# Substitutions in a minibinder against uridine kinase

The target is uridine kinase from Actinophytocola.

Target sequence: MTAEVADAIVELPAARFHRVAVDGVLGAGMVHFADELAAELSGRGTPVVRASVDGFHNPARTRHRRGRDSPEGFYRDSFDYGRFIRLLLDPFGPEGSGSYVQQVYDARREREVRRPPALAEPGTVLVVDGIFLHRDELVRFWDYTVWLESGGSLPTDHGRRVAEGQRLYQHECDPRTRAGTVIGDREPRTPPIAIG

Starting binder: MSEDELFEKLYEAIEEFLKNNKEPDKKAIKKAVKKLIKIAKEYGIDDIVKIRKILHDAFVKAWDKNPELLEELMHKLMAEFLDEIEEEDDE

Computed backbone of the complex, before any changes:
Amino acid sequence: MTAEVADAIVELPAARFHRVAVDGVLGAGMVHFADELAAELSGRGTPVVRASVDGFHNPARTRHRRGRDSPEGFYRDSFDYGRFIRLLLDPFGPEGSGSYVQQVYDARREREVRRPPALAEPGTVLVVDGIFLHRDELVRFWDYTVWLESGGSLPTDHGRRVAEGQRLYQHECDPRTRAGTVIGDREPRTPPIAIG
Amino acid sequence: MSEDELFEKLYEAIEEFLKNNKEPDKKAIKKAVKKLIKIAKEYGIDDIVKIRKILHDAFVKAWDKNPELLEELMHKLMAEFLDEIEEEDDE
């Protein structure tokens, strides 16, 4: 499965950089799949930078602007897409600089993270895991995407806000249809604690 | 010119640009890039990989003082610099 996705990526038109999304619902195993894909690409001689949309959470006060229990707040307000685009995605564009930042916020500790930019060599593939990566505002940035199919119900420890927020996303954006590859039958993994 | 002198000149040019341009338009960005390219040409542009690293390091130093402004500008300035210096190397 990762070998077939890696084949698709190495066949992309030549560019200074490529951006790849590994999307799914919480518990679908996006981090694990993205790590396996990065290892496969690296094993073929392709430089890879790994990142997660989780490094770009908004502060809690922003995430909860629509109410603490709002599914729409979870879907629309969880991440700082402005900084995600400016500091990570744009630098890895086809004419990008390669000067990027992987994280601006630690949502578990509710703290800003200040890191100087790093420099990626030309030819690097950025592999990003996360949720909501096929949003209309993001879909144009990806050169290739993966949707990890969840075969079951969402874990009950995430609550209604998270579950309904993920359903809103899937209804609005239909990521399964938009993805370049759909991966099914992944074993459920214990999801990270949801930053709600 | 040494690598250290290249770094210092690039850093000084970046700081001067940031001091004088809080909301730069496209012309101001192009003017800053042309100044950075002129400095790089005084060093010699036969090792673009090295120049790219030194310019990146100069921006990182400027980042410590002006992180919010450089969030909006650093990628644009770096990318425009790389596009223009690669064009001149190809000619």

Structures and binding outcomes alike are computer predictions, not measurements.

Step 1. Let's talk about R52M, P67E and E71Q. Together they badly hurt predicted binding, so the starting design remains the baseline. Binder R52, on helix 3, hydrogen-bonds to the backbone of target S97 and A120, which methionine cannot do. On helix 4, Q71 gives up salt bridges to target R83 and R86. The loop's new E67 pairs with target R114, but apparently cannot offset the losses.

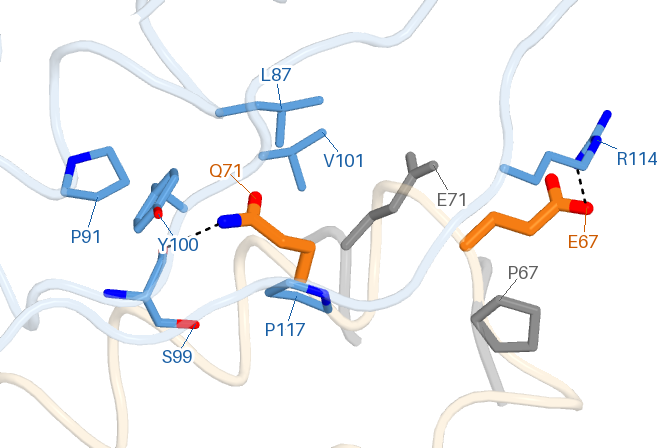
E71Q and P67E near target L87, V101 and R114, with the old binder laid onto the new pose (old side chains gray, new orange, target blue). Dashes in these pictures mark polar contacts in a single prediction; a bond that most other predictions lack is treated as absent in the text.

Step 2. Swap in K53Y, E71L and A79N and the binder ends up far weaker in prediction. The variant cannot be placed reliably, so there are no new contacts to read. Binder K53 and A79 only graze the target in the baseline, and leucine cannot keep E71's salt bridges, but the cause is unresolved.

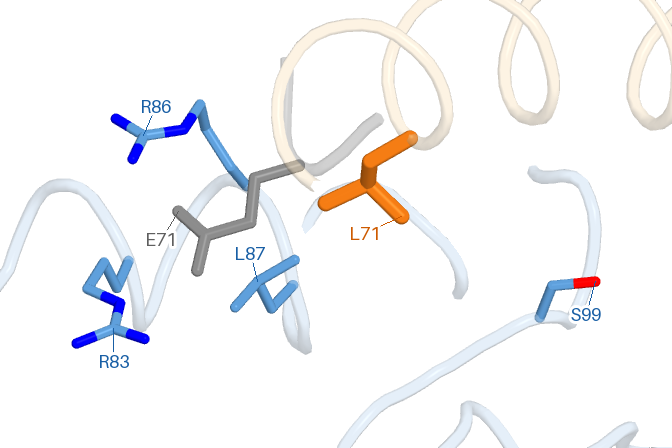
E71L laid onto the earlier pose, beside target R83, R86 and L87.

Step 3. Computed for R52E, E72P, L82N and E86L: weaker binding. The binder again loses R52's hydrogen bonds, N82 scarcely reaches target S97, and both salt bridges to target R16, from binder D83 and E86, disappear. Proline may also strain helix 4.

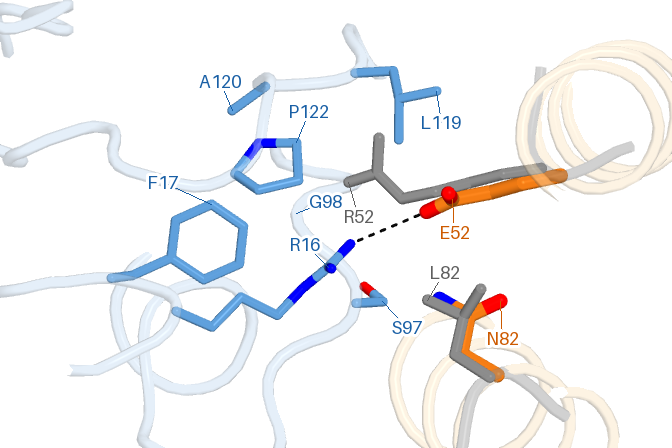
R52E and L82N near target R16, S97 and L119.

Step 4. Let's talk about R52K, V60A, D64S and E86F. Predicted binding suffers greatly, and no dependable pose emerges. Lysine keeps the charge at binder position 52 but lacks arginine's branched array of hydrogen-bond donors. That may matter, though D64S and E86F also remove the acids that pair with target R114 and R16.

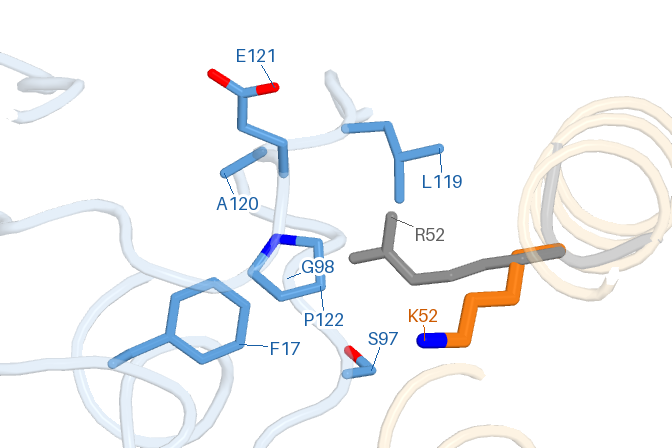
R52K laid onto the earlier pose, near target S97, L119 and A120.

Step 5. Swap in W63Y, A79N and D83Y and we have a weaker predicted binder. On helix 3, Y63 lies along target residues 114–117 and hydrogen-bonds to the backbone there, while binder N79 bonds to the backbone of target S97. The losses presumably outweigh this: binder position 83 releases target R16, and target R86 and S99 lose a salt bridge and a hydrogen bond, respectively.

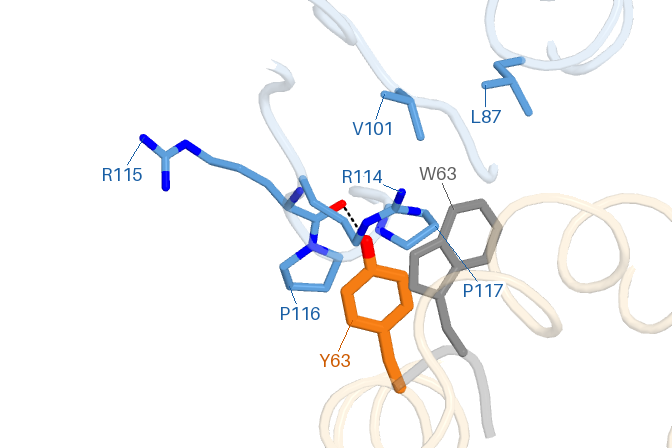
W63Y beside target V101 and R114 through P117.

Step 6. Computed for P67W and H75M: essentially unaltered binding, so the baseline stands. Tryptophan rests against target R114 as proline does. On helix 4, M75 gives up a hydrogen bond to target S97 but picks up packing against target L87, Y100 and P117, plausibly an even trade.

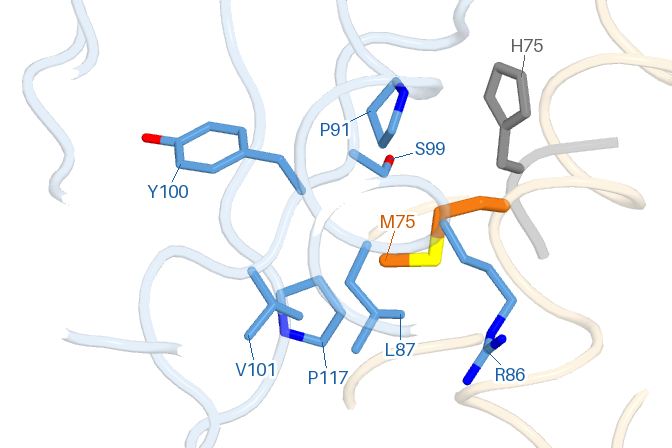
H75M among target L87, P91, Y100 and P117.

Step 7. Let's talk about D46T, W63F and M74I. They help predicted binding, and all three enter the baseline. Where binder W63 touches target V101 and P117, F63 lines the whole stretch from R114 to P117. Target R114 also gains backbone hydrogen bonds from binder residues 63, 66, 67 and 69. Perhaps the smaller ring lets this loop settle around the arginine, though no substitution is isolated. Binder I74 keeps the contact with target P117, and T46 makes no lasting contact. Notice that the gain comes despite binder E71 losing both salt bridges.

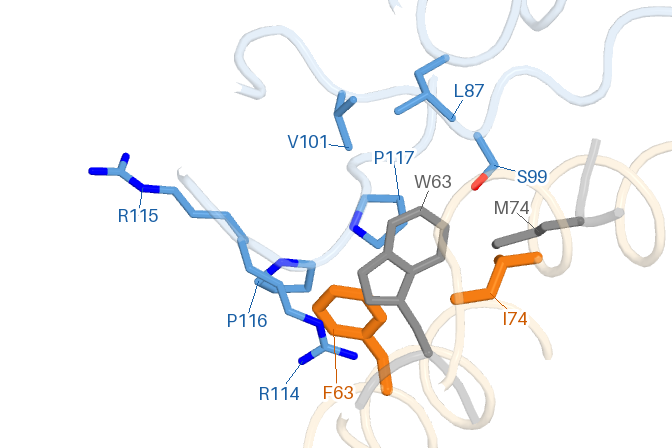
W63F and M74I near target V101 and R114 through P117.

Step 8. Swap in V49A and E71P and the binder ends up stronger in prediction; both are kept. Binder position 49 has no stable target contact either way. E71, by now only packing, becomes a proline against target L87 and V101, and neighboring binder E72 gains contact with that leucine. Proline is often tolerated near the start of a helix, and its nonpolar ring probably suits this patch.

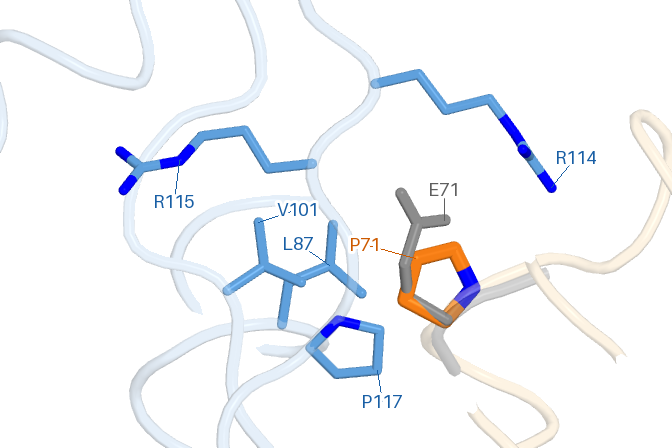
E71P beside target L87, V101 and P117.

Step 9. Computed for R52P, F63D and L82R: far weaker binding. Binder P52 cannot make arginine's hydrogen bonds and may distort helix 3. D63 loses hold of the target, and the adjoining loop's bonds to target R114 vanish too. A new salt bridge from binder R82 to target E95 seems poor compensation.

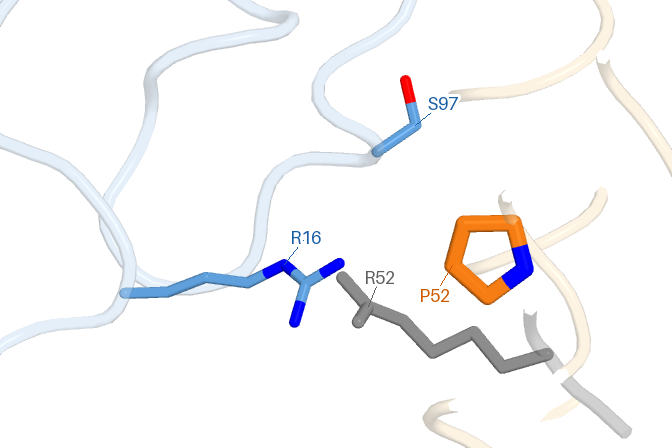
R52P near target R16 and S97, with the old binder laid onto the new pose.

Step 10. Let's talk about F63D with E72L. The pair sharply hurts predicted binding, even with binder R52 intact. Aspartate now forms a salt bridge with target R114, but the ring's broad packing is gone, and binder L72 forfeits a salt bridge to target R86. A charge pair looks like an inadequate replacement for that aromatic surface.

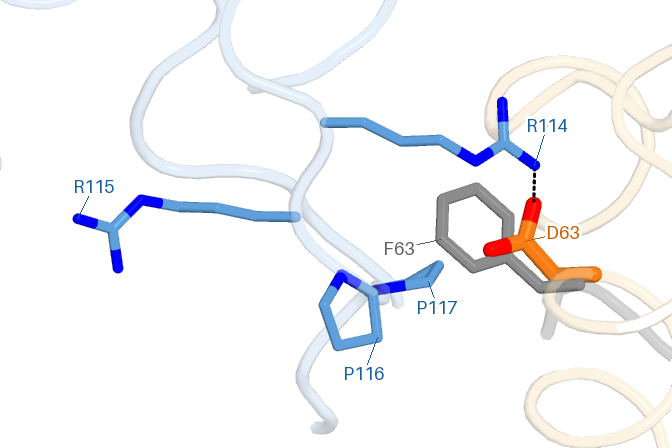
F63D beside target R114, R115, P116 and P117.

Step 11. Swap in R52F and I74M and the modelled binding ends up weaker. Binder F52 still touches target S97 and L119 but offers no hydrogen bonds, while M74 meets target P117 just as isoleucine does. The likelier problem is at position 52, where bulk alone seems insufficient.

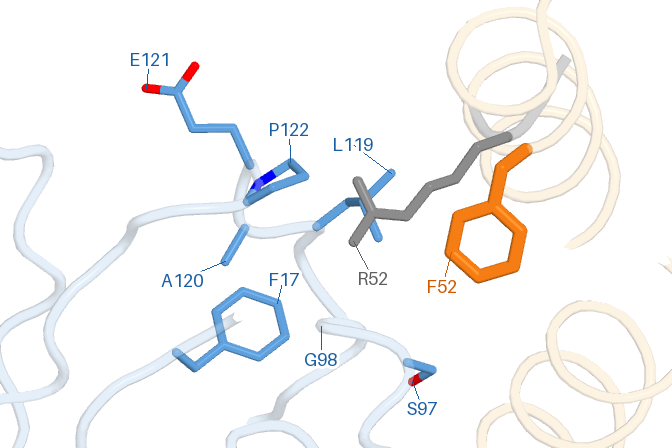
R52F near target S97, L119 and A120.

Step 12. Computed for E72Y and I74S: much weaker binding, with no trustworthy placement on the target. In the baseline, binder E72 pairs with target R86 and binder I74 rests on target P117. Tyrosine lacks the charge and serine the nonpolar bulk, so either could contribute.

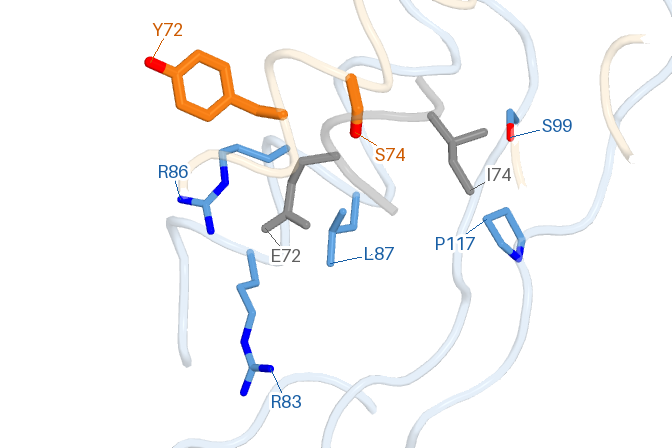
E72Y and I74S with target R86, L87 and P117.

Step 13. Let's talk about N20E, L36F, N66D and A79K. They improve predicted binding, and all four join the baseline. Binder K79 reaches target E95 as well as S97, placing a positive side chain near an acid, though without a salt bridge. Nearby, binder M78 and L82 gain packing on target S99 and S97. Binder D66 keeps its backbone bond to target R114, and positions 20 and 36 make no steady target contact. Closer packing along helix 4 is a plausible explanation.

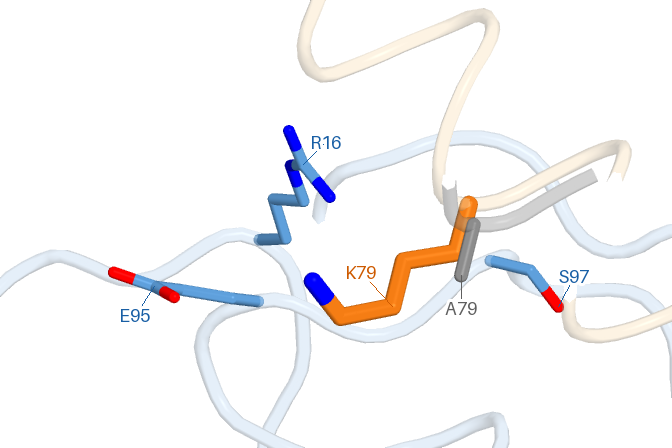
A79K near target R16, E95 and S97.

Step 14. Swap in E72L and E86I and the binder is expected to be weaker. Binder L72 still lies against target R86 and L87, while binder I86 only brushes target R16. Each substitution removes a salt bridge, suggesting that these two target arginines prefer acidic partners.

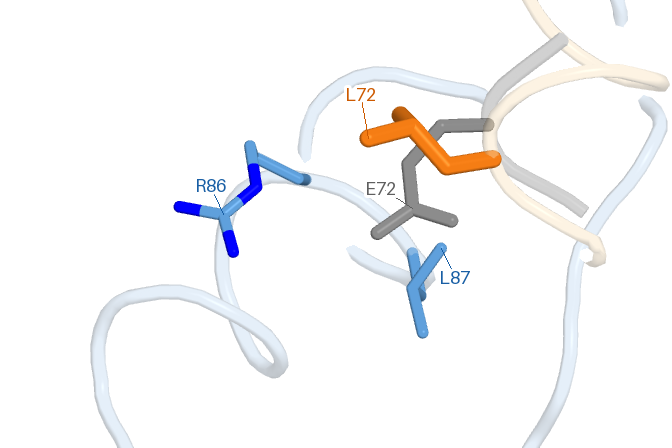
E72L beside target R86 and L87.

Step 15. Computed for K53H, L69V and P71G: weaker binding, leaving the baseline unchanged. Binder H53 and R52 both gain polar contacts with target E121. However, binder V69 loses the backbone bond to target R114, and G71 surrenders proline's packing on target L87 and V101. Glycine may also loosen the start of helix 4.

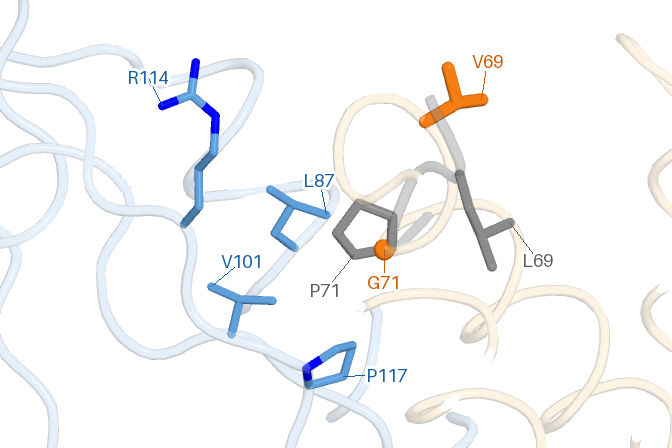
P71G and L69V near target L87, V101 and R114.

The best design is the baseline from step 13, predicted to bind far better than the start. It carries N20E, L36F, D46T, V49A, W63F, N66D, E71P, M74I and A79K.

Final binder: MSEDELFEKLYEAIEEFLKENKEPDKKAIKKAVKKFIKIAKEYGITDIAKIRKILHDAFVKAFDKDPELLPELIHKLMKEFLDEIEEEDDE

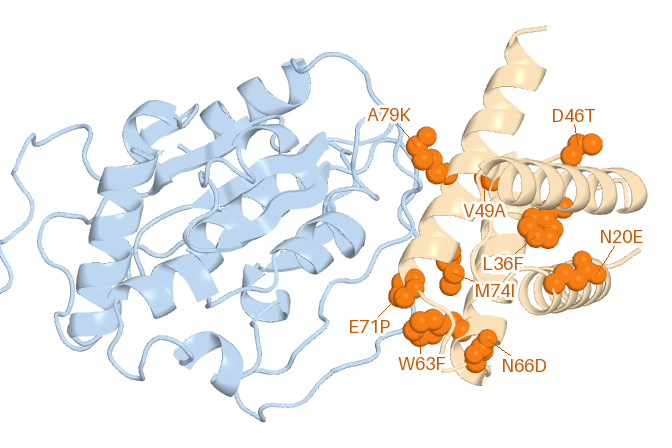
The final complex, with the target pale blue, the binder pale orange and side chains that differ from the start as orange spheres.

Because substitutions always come in groups, the preference at any one position is an inference. On binder helix 3, the predictions favor arginine at 52, bonding to the backbone of target S97 and A120, and phenylalanine at 63, lying along target residues 114–117. Binder H56, never varied, packs between them. The following loop should offer its backbone to target R114.

On helix 4, they favor proline at 71 against target L87 and V101, a nonpolar side chain such as isoleucine at 74, and possibly lysine at 79. Acids suit binder position 72, facing target R86, and positions 83 and 86, facing target R16. Position 75 appears to accept histidine or methionine.

The predictions argue against replacing binder R52, even with lysine, putting aspartate at 63, shrinking 71 or 74 to glycine or serine, respectively, and trading those acids for hydrophobic side chains.